Nanobody design against a LysR-family transcriptional regulator

The site on this LysR-family transcriptional regulator from Alphaproteobacteria poses a mixed chemical problem. Its strands and loops place acidic and basic side chains beside nonpolar patches and exposed backbone, so a binder must bury greasy surface without stranding polar groups. Structures and outcomes here are both computed, and no affinity has been measured.

Target sequence: MISTLVANLEVDLDVELFDRSRRYPTLTKAGETLISQAEILLERHSRFLAVADALSVTLESRVTLAMAPHIKLANLGEIIRDFSAEFPSVDVEIQSFTAGEIQRLIKQGAVDLGIILEPEGIPEAIDFRSLGTLRLVCVSHPNSPLALKPSVSWEELRLHRQILLKEAENANSAILKASSSIWQVSTATEAIDLVQADLGWSALPMHAVDAFVQTGALKILPLQFETKPYAERPVDMIWSFEKPMGQATAKLLDTLSEKGIIQNSVVT

Starting nanobody: QVQLQESGGGLVQAGGSLRLSCAASGSVGIIKRMGWYRQAPGKQREFVAISLGGRTSYAGSVKGRFTISRDNAKNTVYLQMNSLEPEDTAVYYCNVYYQWILYWGQGTQVTVSA

Structure prediction before any mutation:
Amino acid sequence: MISTLVANLEVDLDVELFDRSRRYPTLTKAGETLISQAEILLERHSRFLAVADALSVTLESRVTLAMAPHIKLANLGEIIRDFSAEFPSVDVEIQSFTAGEIQRLIKQGAVDLGIILEPEGIPEAIDFRSLGTLRLVCVSHPNSPLALKPSVSWEELRLHRQILLKEAENANSAILKASSSIWQVSTATEAIDLVQADLGWSALPMHAVDAFVQTGALKILPLQFETKPYAERPVDMIWSFEKPMGQATAKLLDTLSEKGIIQNSVVT
Amino acid sequence: QVQLQESGGGLVQAGGSLRLSCAASGSVGIIKRMGWYRQAPGKQREFVAISLGGRTSYAGSVKGRFTISRDNAKNTVYLQMNSLEPEDTAVYYCNVYYQWILYWGQGTQVTVSA
């Protein structure tokens, strides 16, 4: 069935996309060249169908946005205020979940839009758009053994207790889960409390710790493998390819994409 | 450390095309996320295109005109820019996300004359 459809496409295009001279088909050079264009066409086709479907559907009664707990939009209040003025009959729900949970809830239709740290892969049923970057810093108590070093290696981070935000357990990033000794917390507030008690180090959003660093209550660790005092993590907005998108959801998506500001510092 | 080398910028007339490339080198394994941003004079840096595994995403202003692609064997990302407009004039930066670190290239100038 699939081989017949591909053969028909090759005839329609007058181009060989697969080399079938061997037992297992491989892409031709033409196939490789056209694959990115085919992906764009499929994305546009899905968006066209979603728009057409929204035209035949009444306005949503609710839009649900889920955000990973460590991401903050500096202008979320302004965006939601303008959205509610345009859609006064639509309720807004904003939830906090891990990136994996947000992806699952989007597939189930329980969440309309998600905002996550990029998890090194997004399923084909989920579309995405870049919102920017989040700045993360590794911090400890200023008198910790790590903070007293002029430079901190991966091996040194591994040997000291890490206070790990729950979200980081769903990522295959070495920096997010670097230590062999892990204490897990659900919020940046809990992590800061434990790090202030000199119970370990943590990788935390810059906006969450900036004031503590400025007062000297916490210290940013000088990481051997970074050229800046912070790491940047991609932030993506995600939604379903497979679910119809209502008018209000589509407008919120566009507004967040165009105007959303990832907060990275709370101090001037 | 990852090092990025951009190339392919230049001057082109409106309606023309350019192809940017950016090679990542250093002690690198598989790079899943590679992309392009741009910054026009007096404006903030803006998203252009991202390749994430086999998936792509584009800014609305370039969709249908620009195509991101990659050669994983060379850890190289490309931006094919067609139907160029004067508003596309900017310094184009590649970036890669690798092992929790987002690396940026030095930028390459693209100038589109009317």

Residues are numbered sequentially along each chain, not by an antibody scheme. Every edit is in the binder, and each mutant is built on and compared with the running best, initially the starting nanobody.

Mutant 1. Arg55Glu with Leu102Lys gives a much poorer predicted binder. In CDR2, Arg55 hydrogen-bonds to the target's backbone at Ile122, Pro123 and Ile126 and rests against Glu124; in CDR3, Leu102 lies against target Thr133 and Glu232. The mutant has no reliable docked arrangement. Glutamate cannot donate those hydrogen bonds and would bring negative charge near Glu124, a plausible cause, although the lysine may also contribute.

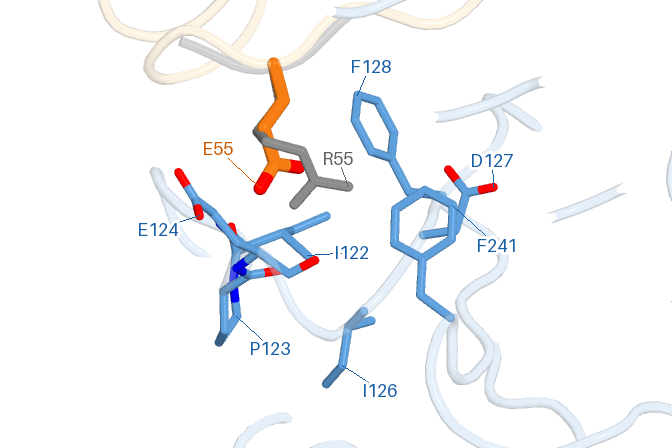
Arg55Glu laid onto the earlier pose near target Ile122, Pro123, Glu124 and Ile126, with the old side chain gray, the new one orange and target residues blue. Only one of the repeated predictions is pictured each time, with dashes for its possible hydrogen bonds; some don't hold up in repeat predictions, and the text doesn't count them.

Mutant 2. With Arg55Tyr and Tyr97Phe, the nanobody is less likely to bind, by the model. Tyr55 only grazes target Ile122 and Phe128, giving up the backbone bonds. In CDR3, Phe97 still covers target Arg233 and Pro234 but lacks the hydroxyl for hydrogen bonding to Arg233. New packing by binder Trp100 and Trp104 apparently cannot offset these polar losses.

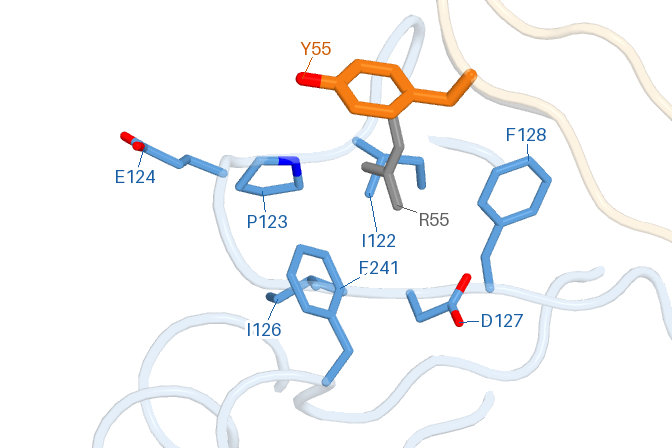
Arg55Tyr beside target Ile122, Pro123, Ile126 and Phe128.

Mutant 3. Arg55Ile, Ser57Tyr and Tyr58Met, all in CDR2, are expected to make a far weaker binder. No dependable pose emerges. Isoleucine cannot replace arginine's hydrogen bonds, and tyrosine may crowd the spot where little Ser57 touches target Phe128 and bonds to its backbone. Tyr58 has no steady contact to lose.

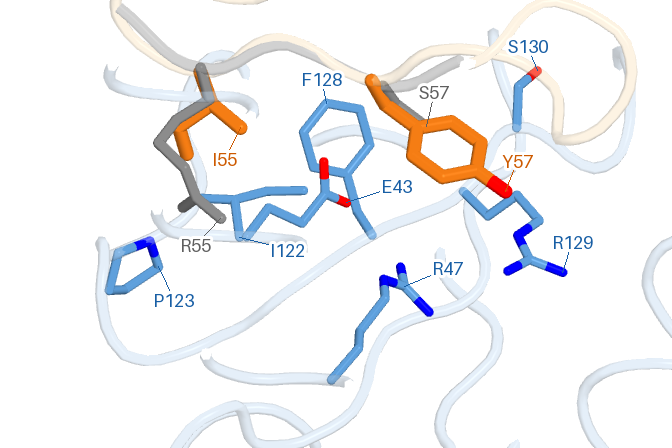
Arg55Ile and Ser57Tyr laid onto the earlier pose near target Ile122, Pro123, Phe128 and Arg129.

Mutant 4. Lys32Ile, Gly54Asp and Tyr58Phe leave predicted binding about the same. Positions 32 in CDR1 and 54 in CDR2 make no lasting contact before or after, and Phe58 merely brushes target Arg129. These positions seem peripheral, and the starting design remains the running best.

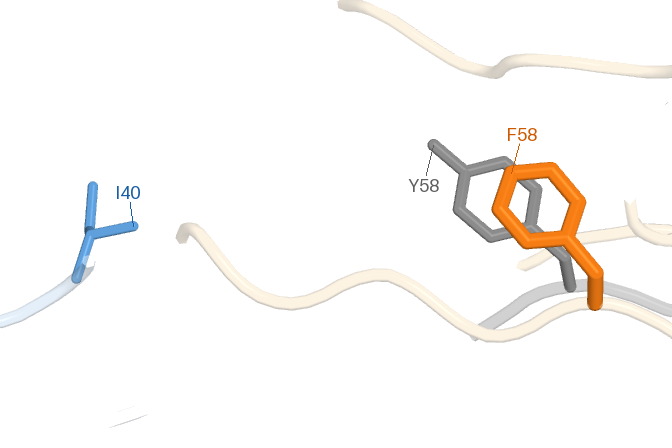
Tyr58Phe, drawn with target Ile40.

Mutant 5. The CDR3 pair Ile101Arg and Leu102Met yields a better predicted binder. Where Ile101 has no steady partner, arginine forms a salt bridge with target Glu226 and a hydrogen bond to the Phe225 backbone. Flexible Met102 keeps leucine's contacts with target Thr133 and Glu232 and extends to Arg233 and Pro234. Either gain could be responsible, and both edits pass into the running best.

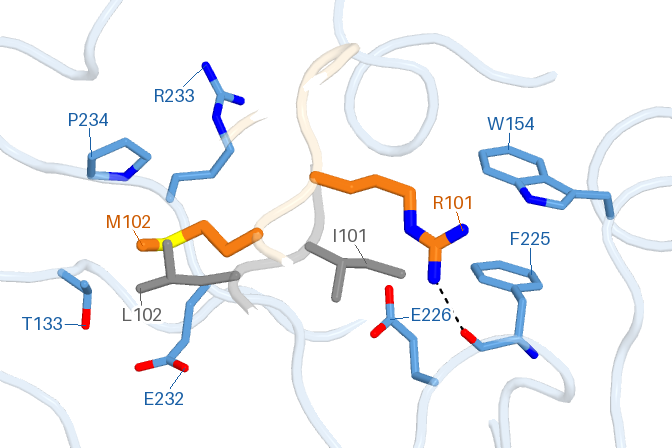
Leu102Met and Ile101Arg among target Thr133, Phe225, Glu226, Glu232, Arg233 and Pro234.

Mutant 6. The model finds binding much less likely after Arg55Asn, Tyr58Val and Tyr98Asp. The shorter Asn55 bonds to the target's Ile122 backbone, but arginine's links to Pro123, Ile126 and Glu124 disappear. Val58 skims target Arg129 as tyrosine does, while Asp98 in CDR3 loses a faint touch on target Glu120. The pose moves, costing binder Arg45 its salt bridge to target Glu232 and Arg101 its bond to Phe225, so the damage seems to spread beyond the edited positions.

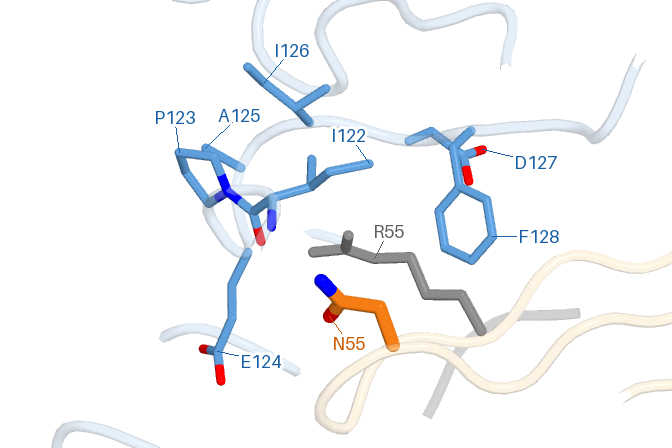
Arg55Asn alongside target Ile122, Pro123, Glu124 and Ile126.

Mutant 7. Combining Leu52Phe, Arg55Glu and Thr56Trp in CDR2 produces a far poorer predicted binder. Leu52 normally nestles against target Ile122 and Phe128, and Thr56 just reaches Phe128, but the mutant cannot be placed with confidence. The added rings may be too bulky, though losing arginine's backbone bonds could be enough alone.

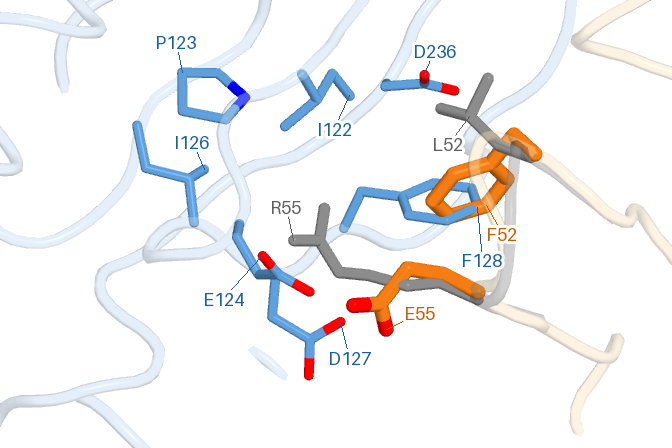
Arg55Glu and Leu52Phe laid onto the earlier pose near target Ile122, Glu124, Ile126 and Phe128.

Mutant 8. A weaker binder is expected from Ile50Thr and Tyr97Asn. In CDR2, Thr50 still meets target Phe128, with less nonpolar surface than isoleucine. Asn97 stays against target Glu118 and hydrogen-bonds to it, but surrenders tyrosine's packing on Arg233 and Pro234 and its bond to Arg233. Reduced burial probably outweighs the contacts that binder Trp100 gains with target Trp154 and Phe225.

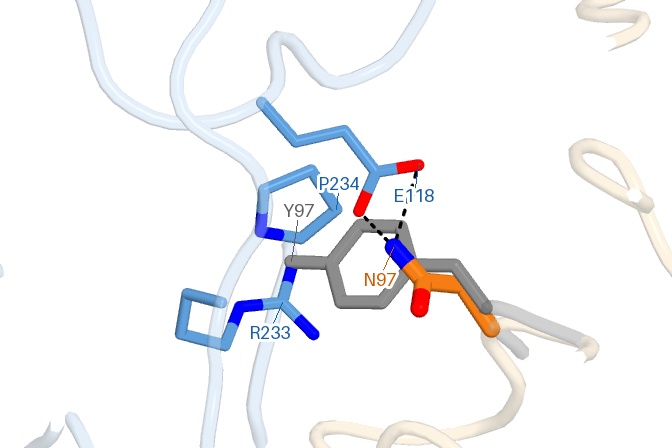
Tyr97Asn with target Glu118, Arg233 and Pro234.

Mutant 9. Arg33Asn plus Leu52Ile is far less likely to bind, by the model. Arg33 in CDR1 lies on target Pro234 and forms a salt bridge with Asp236, which short, neutral asparagine cannot reproduce. Isoleucine's earlier branching may also disturb the fit against target Ile122 and Phe128. With no trustworthy pose, the causes cannot be separated.

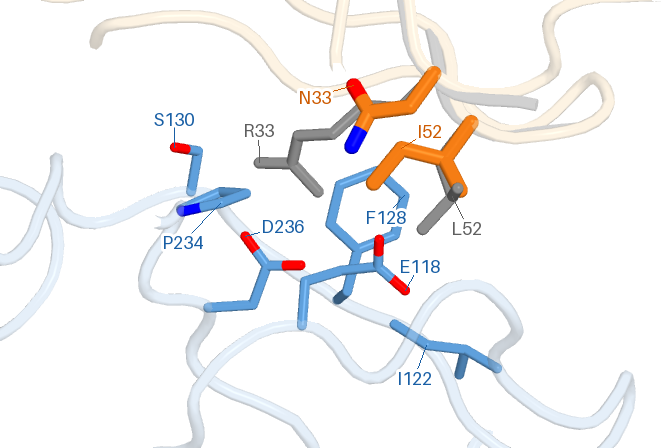
Arg33Asn and Leu52Ile laid onto the earlier pose near target Ile122, Phe128, Pro234 and Asp236.

Mutant 10. Lys32Asn, Gly54Arg and Arg101Asp are expected to give a stronger binder. Asn32 drops the bond that Lys32 makes to the target's Glu120 backbone in the running best, and position 54 remains without a steady partner. Asp101 trades arginine's links to target Glu226 and Phe225 for a salt bridge with Lys228, packing on Ala231 and a bond to the Glu232 backbone. Binder Met102 also pairs backbone to backbone with Glu232, and Trp100 reaches target Leu176. This closer CDR3 fit may outweigh the repulsion between Asp101 and nearby Glu226, though no edit is tested alone. All three join the running best.

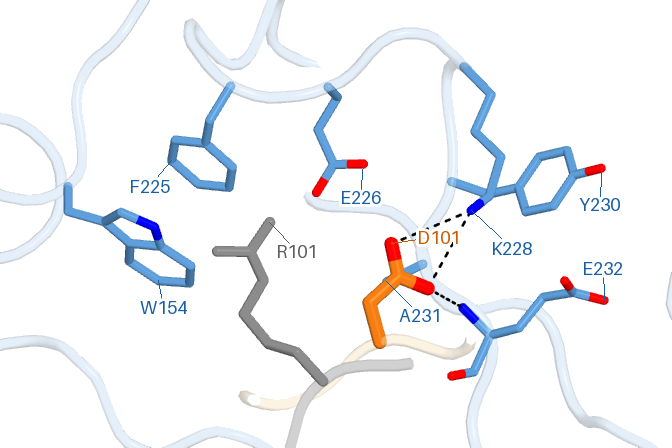
Arg101Asp among target Phe225, Glu226, Lys228, Ala231 and Glu232.

Mutant 11. Ser57Asn and Gln99Ser make a much poorer predicted binder. Asn57 retains serine's packing and backbone bond with target Phe128 and adds contact with Arg129, while position 99 in CDR3 has no steady contact in either form. The contacts do not explain the drop.

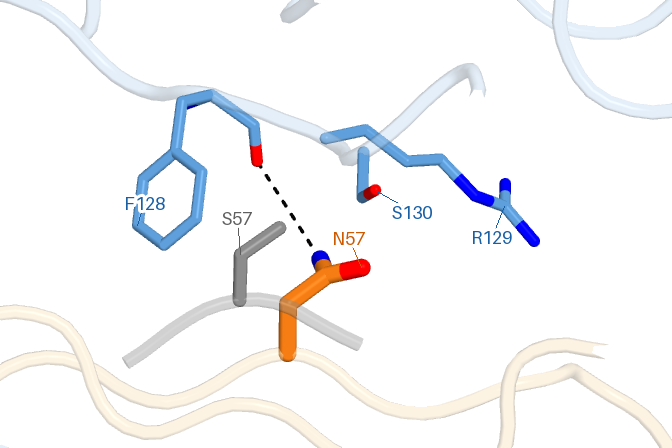
Ser57Asn next to target Phe128, Arg129 and Ser130.

Mutant 12. With Arg33Ile, Tyr58Phe and Asp101Gly, a much weaker binder is expected. The model settles on no convincing pose. The edits remove the charges that pair with target Asp236 and Lys228, and glycine may loosen CDR3. Tyr58Phe, at a position that only grazes target Arg129 and is tolerated in mutant 4, is the least likely cause.

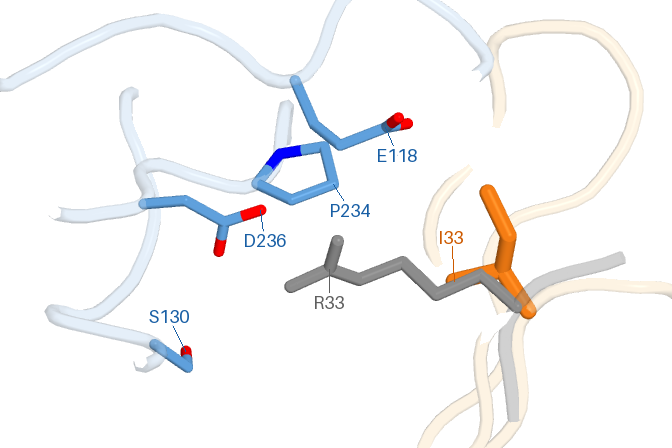
Arg33Ile laid onto the earlier pose near target Glu118, Pro234 and Asp236.

Mutant 13. Arg33Glu, Leu52Glu and Ser57Thr leave the nanobody far less likely to bind, by the model. No credible complex forms. Glu33 would face target Asp236 with like charge, and Glu52 would put an acid where leucine touches target Glu118, Ile122 and Phe128. Any effect of threonine's extra methyl beside Phe128 is obscured.

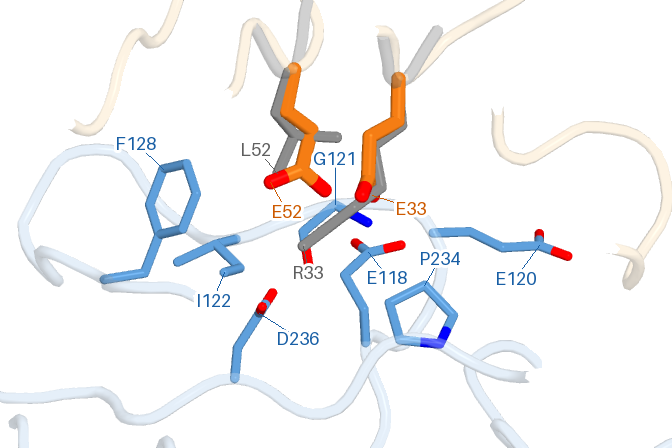
Leu52Glu and Arg33Glu laid onto the earlier pose near target Glu118, Ile122, Phe128 and Asp236.

Mutant 14. Gln99Ser with Trp100Gln is a poorer predicted binder. Ser99 gains a light touch on target Glu120. Gln100 exchanges tryptophan's packing on target Leu176 and Arg233 for a backbone-to-backbone bond with Ser173. The nanobody shifts, gaining framework contacts but separating its Arg33 from target Pro234 and breaking Tyr97's bond to Arg233. The large ring may steady the pose, but Gln99Ser, shared with mutant 11, could also be costly.

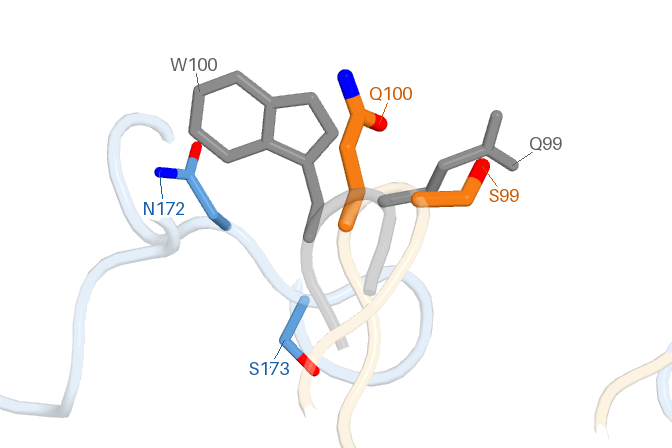
Trp100Gln and Gln99Ser near target Asn172 and Ser173, with the old binder laid onto the new pose.

The overall best is mutant 10, carrying Lys32Asn, Gly54Arg, Ile101Asp and Leu102Met relative to the start. It is a better predicted binder than the starting nanobody, with a moderately confident modelled interface.

Final sequence: QVQLQESGGGLVQAGGSLRLSCAASGSVGIINRMGWYRQAPGKQREFVAISLGRRTSYAGSVKGRFTISRDNAKNTVYLQMNSLEPEDTAVYYCNVYYQWDMYWGQGTQVTVSA

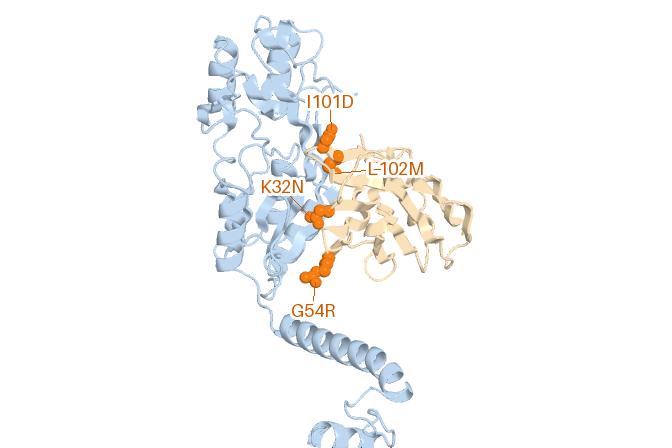
The final complex, with the target pale blue, the binder pale orange and side chains that differ from the start as orange spheres.

For this target, the predictions favor two binder arginines: Arg33 to pair with target Asp236, and Arg55 to donate hydrogen bonds to the backbone of target Ile122, Pro123 and Ile126. Every mutant replacing either fares worse, although always with other edits present. Around target Phe128, they favor aliphatic side chains at binder positions 50 and 52 and a small serine at 57. The binder's untested framework residues Tyr37 and Phe47 meet target Ser130, and Trp104 bonds to Glu232.

In CDR3, they favor an aromatic with a hydroxyl at 97 for target Arg233 and Pro234, a large ring at 100, and flexible, nonpolar methionine at 102. Position 101 can use either charge, reaching target Glu226 or Lys228, with aspartate in the best design. Binder positions 32, 54 and 58 appear more forgiving. The predictions argue against acids at 33, 52 or 55, extra bulk against Phe128, and small polar replacements for the CDR3 aromatics at 97 and 100.